# Reading the interface between a minibinder and an N-acetyltransferase

The target is an N-acetyltransferase from the Bacteroidota/Chlorobiota group, possibly one domain of the full protein: MKKKISKREVSVEIDKLTNSIENAITGDIFDTEFHRLTDRNKKHISKREWLFDWKKEISNKEREVYKLTIKDNPDVIQGLISLNAENNYVFIHLVENAKFNRGKKYNDGKEKIYMGVSGNMFAFACKKSYDLGFGGFVAFVAKTSLIEHYNQTLGAERALGQRMYIGSEKASYLIKKYFKIIPLWD

The starting design is a 91-residue minibinder: MTMSELFKMLIKEGNEVFAKFEKLWDEYEAGGISYEQDKKDANALLKDMRKNLTKAINDFRRIPLGDTTKEERYLYFKLIDVLAYSFMKVR

The target site combines strand residues, including A159, L160, R163 and Y165, with loop residues such as E86 to Y89, G133 to G135, F137, L184 and W185. S168 and E169 lie in a helix. The binder meets this surface mainly through its helix 3.

All structures and effects on binding here are predictions, not measurements, and may be mistaken. Each step is compared with its parent, the best design up to that point.

## Step 1: I80→F and F87→W

Problem: In binder helix 3, I80 rests on target F134, and F87 on target N87, N88 and Y89. What happens when both are enlarged?

Solution: The predicted effect is strongly negative. Binder F80 adds target G133, but W87 keeps only target N87. The extra bulk may fit these loops poorly, though neither mutation can be blamed alone. Both are dropped.

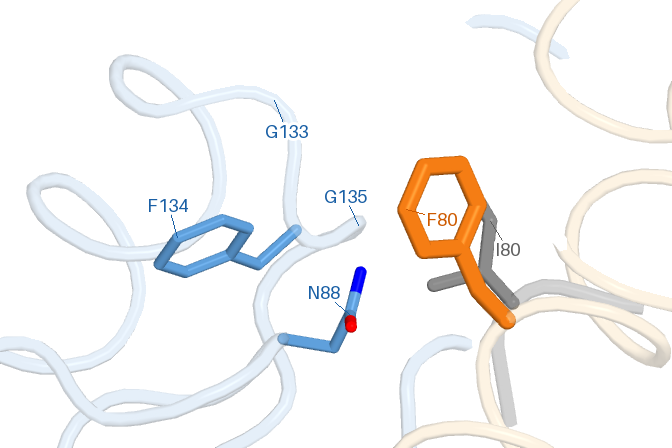
I80→F is shown with the old side chain in gray, the new one in orange, and target N88, G133, F134 and G135 in blue. Each close-up shows one of several predicted models, with close polar atoms joined by dashes; the text follows the consensus of the predictions, so the two can differ.

## Step 2: L83→A

Problem: Binder L83, in helix 3, lies against target N88. How does alanine compare?

Solution: It has a negative predicted effect, so leucine stays. A83 hardly reaches N88, and binder D81 and M88 lose contact with target G167 and R163, respectively. Leucine's length probably helps seat the helix.

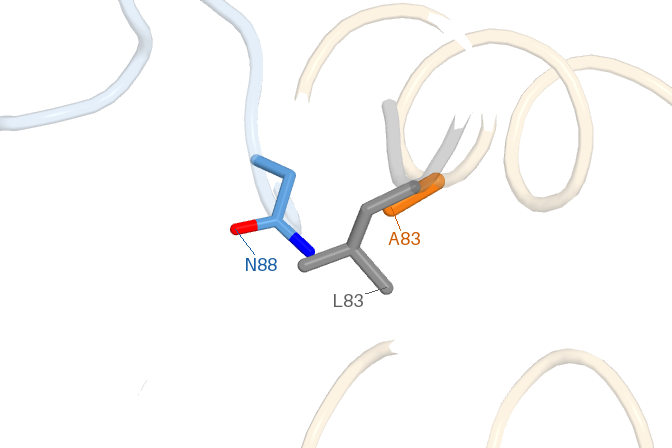
L83→A appears beside target N88.

## Step 3: F77→A

Problem: Binder F77, in helix 3, touches target Y130, G135, S168, L184 and W185. What follows from removing its ring?

Solution: The predicted effect is positive, and this variant becomes the parent. A77 touches only target W185, which binder Y74 no longer meets, while binder R73 gains a hydrogen bond to the backbone of target L184. Despite its many contacts, the ring may have crowded this loop.

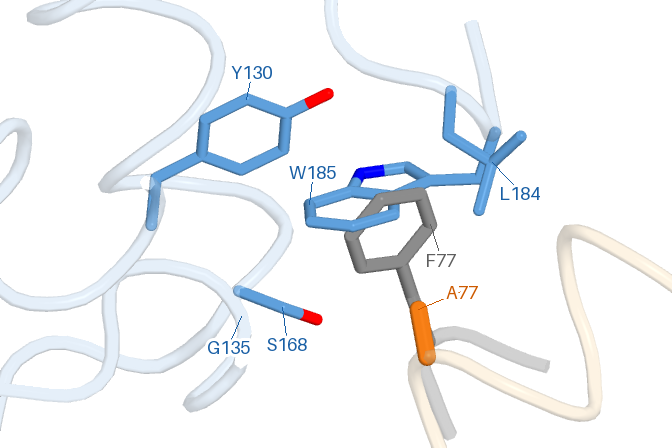
F77→A is shown among target Y130, G135, S168, L184 and W185.

## Step 4: D81→Q

Problem: Binder D81, in helix 3, sits against target F137, G167 and S168, hydrogen bonding to both the backbone and side chain of S168. Can glutamine take its place?

Solution: The mutation is rejected, with a strongly negative predicted effect. Q81 retains the F137 contact and the backbone bond but loses the rest. A short, charged carboxylate probably accepts both hydrogen bonds more readily than a longer, neutral amide.

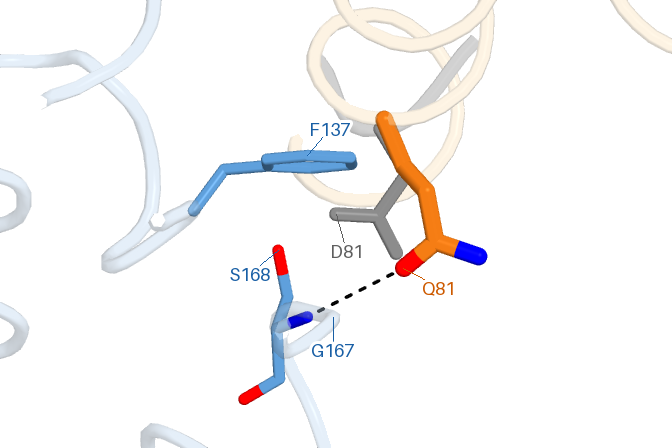
D81→Q is drawn with target F137, G167 and S168.

## Step 5: Y76→V and A84→H

Problem: In binder helix 3, Y76 contacts target L184, and A84 contacts target N88 and F137. What if the first shrinks and the second grows?

Solution: Together they have a strongly negative predicted effect, and neither is kept. The binder cannot be placed reliably, so its new contacts are unknown. Histidine may be too large for alanine's space, but losing the tyrosine could also matter.

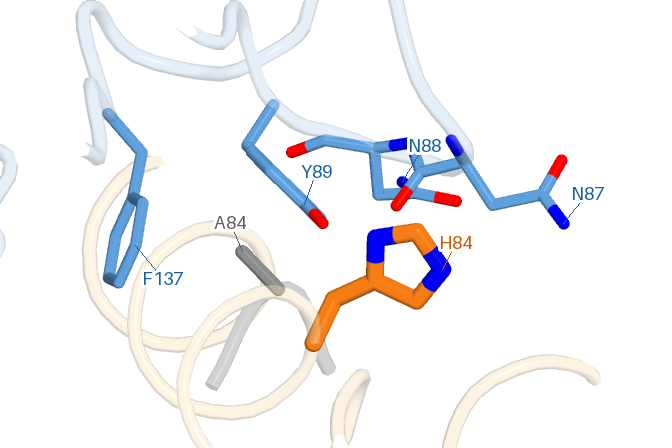
A84→H is overlaid on the parent's pose, near target N87, N88, Y89 and F137.

## Step 6: F87→L

Problem: In this parent, binder F87 in helix 3 leans on target N87 and Y89. Does leucine serve as well?

Solution: The predicted effect is negative, and phenylalanine remains. L87 keeps target N87 but loses Y89. A flat aromatic ring likely covers this loop better than a branched aliphatic group.

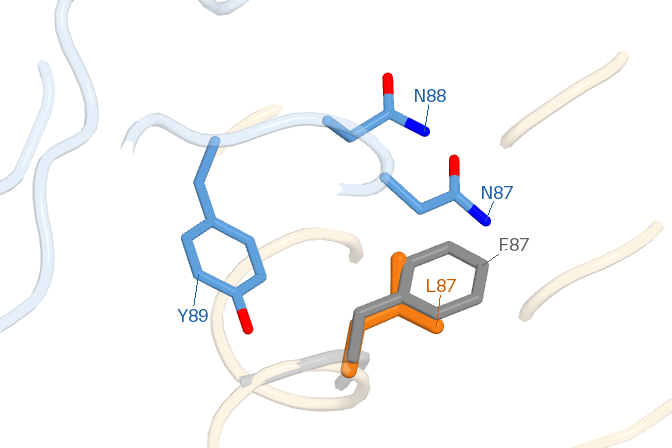
F87→L is shown next to target N87, N88 and Y89.

## Step 7: L65→I

Problem: L65, in a binder loop, touches target L184. Does moving the side chain's branch point matter?

Solution: The predicted effect is neutral, leaving the parent unchanged. I65 still meets L184, although binder Y85 loses target A159. This hydrophobic contact seems to tolerate either shape.

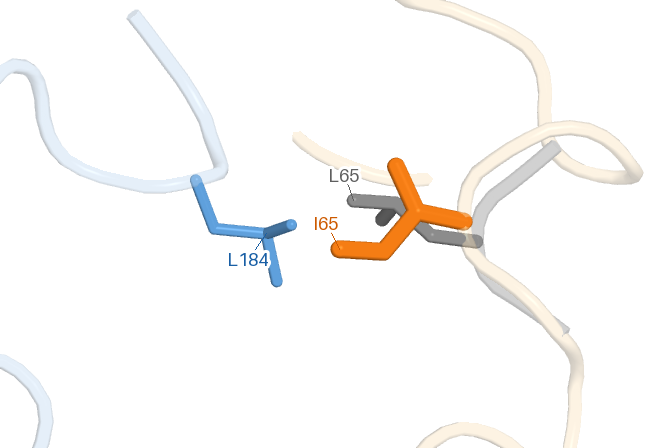
L65→I appears with target L184.

## Step 8: F87→T and M88→Q

Problem: In binder helix 3, F87 touches target N87 and Y89, while M88 nestles among target Y89, F137, A159, R163 and Y165. How do polar replacements fare?

Solution: Their predicted effect is strongly negative, so both are discarded. No dependable model of the complex emerges. Polar groups probably suit this largely aromatic patch poorly because burying them costs hydrogen bonds to water, but each mutation's share is unknown.

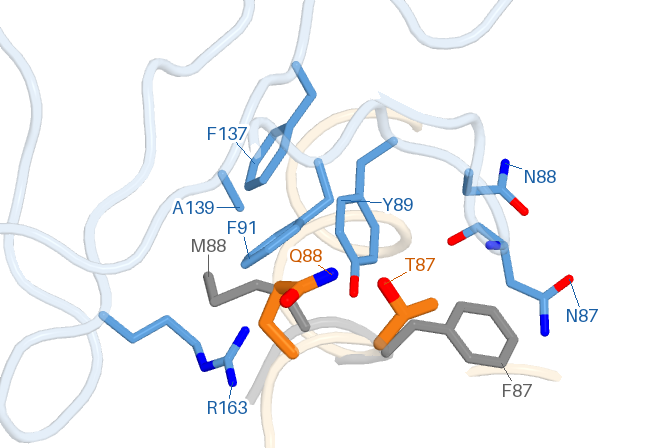
M88→Q and F87→T are overlaid on the parent's pose, with target residues including N87, Y89, F137 and R163.

## Step 9: K89→V

Problem: Binder K89, near the end of helix 3, only grazes target A159. What does valine do here?

Solution: Valine has a strongly positive predicted effect and is carried forward. V89 and binder F21 both gain contact with target L160, and the backbone of binder M88 hydrogen bonds to target R163. A compact hydrophobic group plausibly suits L160, and removing a positive charge may ease the approach to R163.

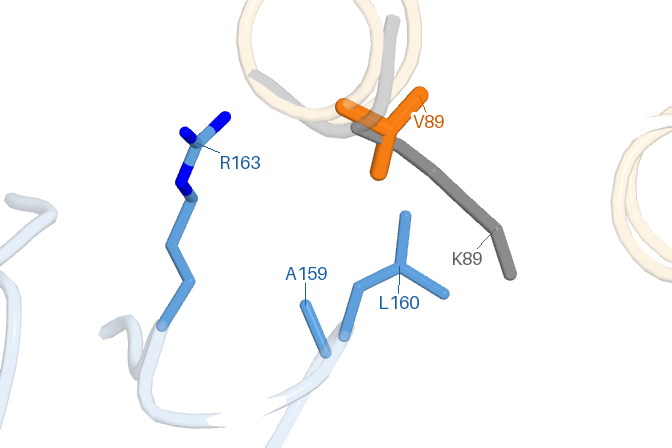
K89→V is drawn with target A159, L160 and R163.

## Step 10: Y28→H

Problem: Binder Y28, in helix 1, has no consistent contact with the target. What does histidine change?

Solution: Very little: the predicted effect is neutral, and the parent stands. H28 likewise finds no lasting partner, which probably explains the tolerance. Binder R91 is no longer close to the similarly charged target R163, with no evident benefit.

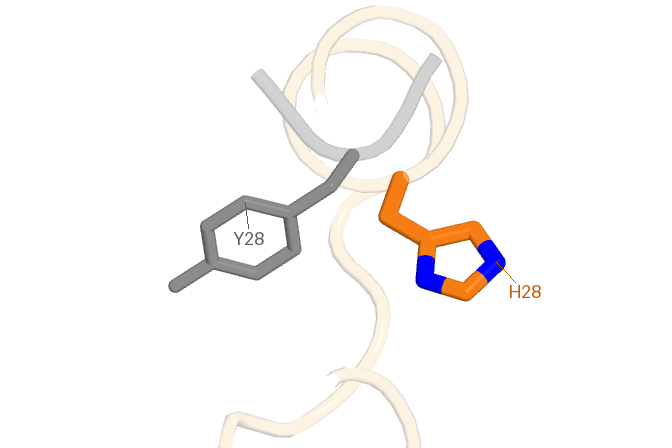
Y28→H is shown with no target residue near enough to draw.

## Step 11: I80→K and A84→L

Problem: In binder helix 3, I80 meets target F134, and A84 meets target N88 and F137. What comes of adding charge at one and bulk at the other?

Solution: The predicted effect is strongly negative, and the pair is set aside. The binder's placement becomes uncertain. Lysine may be unwelcome against F134, or leucine may crowd F137. The latter would fit step 5, but neither step isolates position 84.

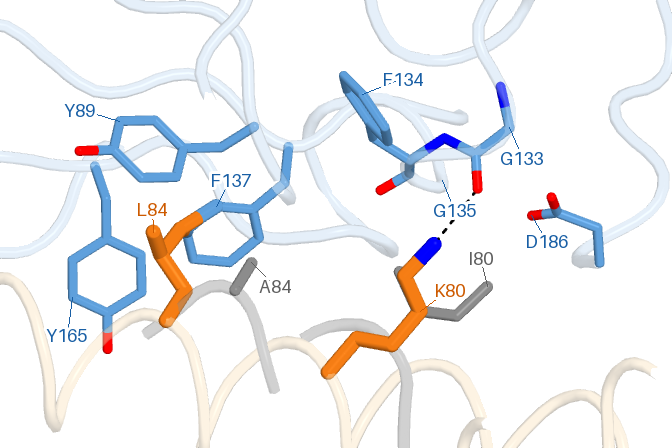
A84→L and I80→K appear with target residues including Y89, F134, F137 and Y165.

## Step 12: F21→V and I80→L

Problem: Binder F21, in helix 1, touches target L160, and binder I80, in helix 3, touches target F134. How do these two hydrophobic substitutions fare?

Solution: With a positive predicted effect, the pair enters the parent. V21 only brushes L160, and L80 only skims target G133 to G135. However, the backbones of binder V89 and R91 gain hydrogen bonds to target R163. Looser packing may let the binder's tail settle there, though neither mutation can be credited separately.

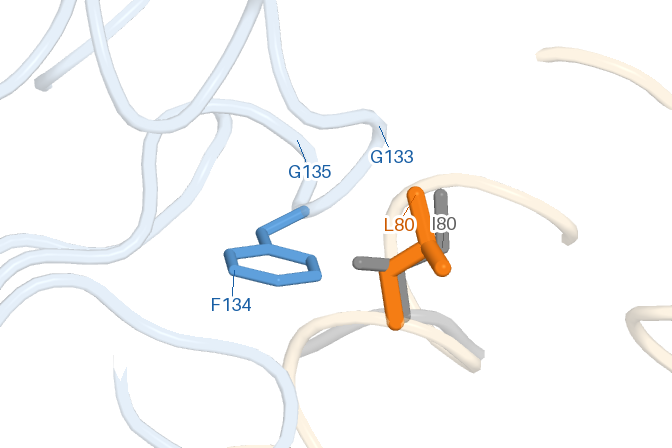
I80→L is shown beside target G133, F134 and G135.

## Step 13: Y85→I

Problem: Binder Y85, in helix 3, lies against target F137, A159 and Y165. What happens without its aromatic ring?

Solution: The predicted effect is neutral, so tyrosine stays. I85 keeps F137 and Y165. Elsewhere, binder W25 gains contact with target R163, while binder M88 loses some packing and R91 its backbone hydrogen bond. A smaller hydrophobic side chain appears sufficient here.

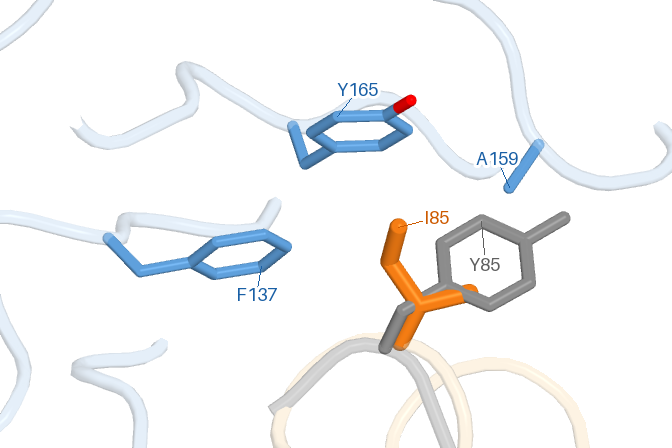
Y85→I is drawn with target F137, A159 and Y165.

## Step 14: F87→Y

Problem: Binder F87, in helix 3, now contacts only target N87. What does adding a hydroxyl do?

Solution: The mutation is neutral in predicted effect and is not adopted. Y87 touches target N87 and Y89. Taken with step 6, this suggests that the six-membered ring matters more than the Y89 contact itself.

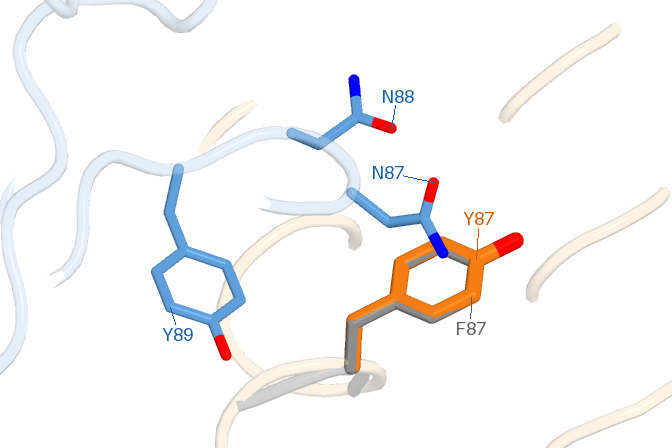
F87→Y appears alongside target N87, N88 and Y89.

## Step 15: L65→V

Problem: In this parent, binder loop residue L65 makes only glancing contact with target L184. How does valine compare?

Solution: Its predicted effect is neutral, and leucine is retained. V65 rests more fully on L184 without improving the design. As in step 7, the exact aliphatic shape seems unimportant.

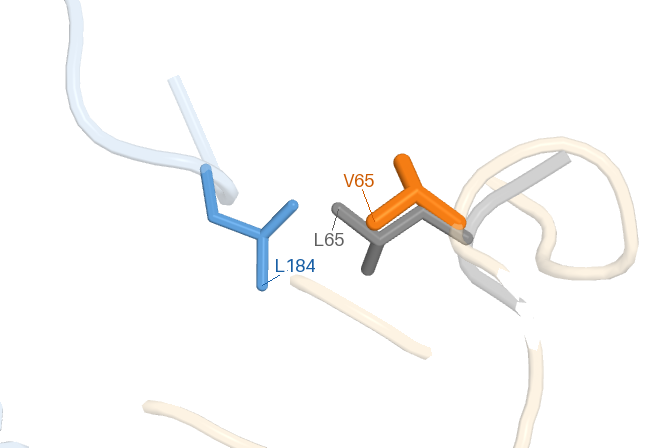
L65→V is shown with target L184.

## Step 16: K78→L

Problem: Binder K78, in helix 3, forms a salt bridge with target E169. What if this lysine becomes hydrophobic?

Solution: The predicted effect is strongly negative, so lysine stays. L78 finds no stable partner, the binder shifts, and the backbones of its V89 and R91 lose their hydrogen bonds to target R163. The charge pair probably helps position the whole helix, a role the lysine in step 9 seems to lack.

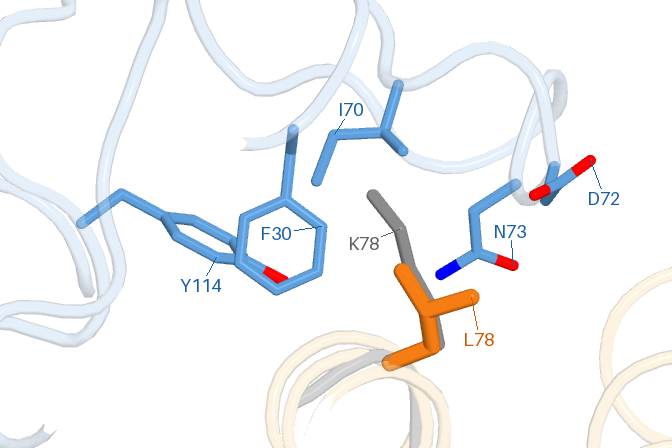
K78→L is shown with the parent overlaid on the new pose, near target F30, I70, D72, N73 and Y114.

## Step 17: R91→M

Problem: R91, in the binder's terminal loop, forms a salt bridge with target E86, touches target F91 and hydrogen bonds through its backbone to target R163. What does methionine change?

Solution: The predicted effect is neutral, and the parent is kept. M91 gives up those polar interactions and lies against target Y89, F91 and R163. The new packing may offset the loss.

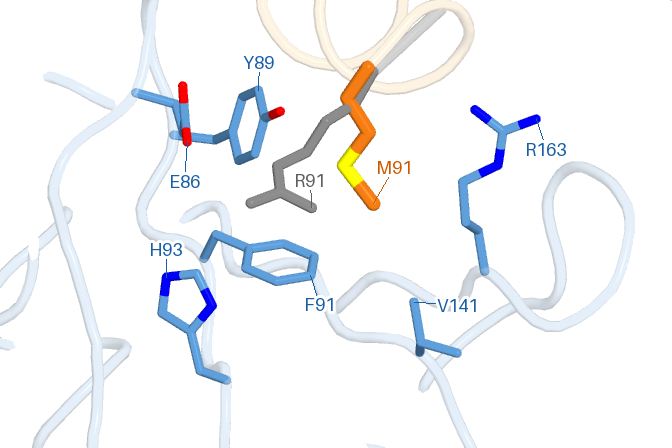
R91→M is drawn with target E86, Y89, F91, H93, V141 and R163.

## The design with F21→V, F77→A, I80→L and K89→V

The best design in the series is the one from step 12: MTMSELFKMLIKEGNEVFAKVEKLWDEYEAGGISYEQDKKDANALLKDMRKNLTKAINDFRRIPLGDTTKEERYLYAKLLDVLAYSFMVVR

Relative to the start, its mutations have a strongly positive predicted effect, and its interface is modelled with confidence.

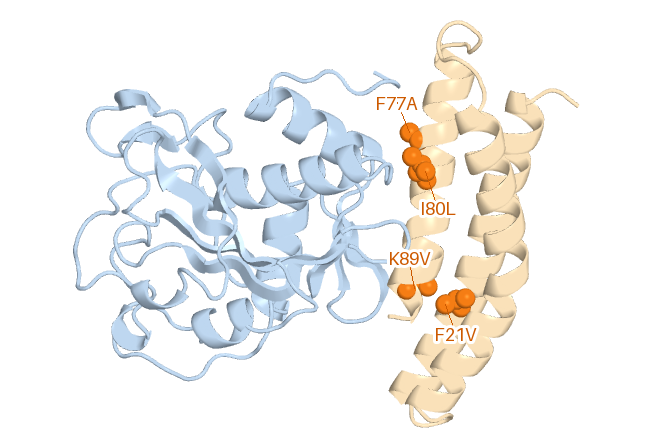
The whole complex shows the target in pale blue, the binder in pale orange, and side chains that differ from the start as orange spheres.

## What this target wants from a binder

The predictions favor a helix 3 held by two polar anchors: lysine at binder position 78, paired with target E169, and aspartate at 81, hydrogen bonded to target S168. Around them, they favor alanine at 77 beside target W185, leucine at 83 against target N88, phenylalanine or tyrosine at 87 over target N87, and valine at 89 against target L160.

The best model also sets binder M88 among target Y89, F137 and Y165, and offers backbone hydrogen bonds from binder positions 88, 89 and 91 to target R163. Binder V21 and L80 are supported only as a pair, while positions 28, 65, 85 and 91 tolerate the substitutions tried.

The predictions argue against removing either anchor, shortening binder L83 to alanine, or placing phenylalanine at 77, leucine at 87 or lysine at 89. On the weaker evidence of paired mutations, they also discourage bulk at 84, a ring or positive charge at 80, and polar, nonaromatic side chains at 87 and 88.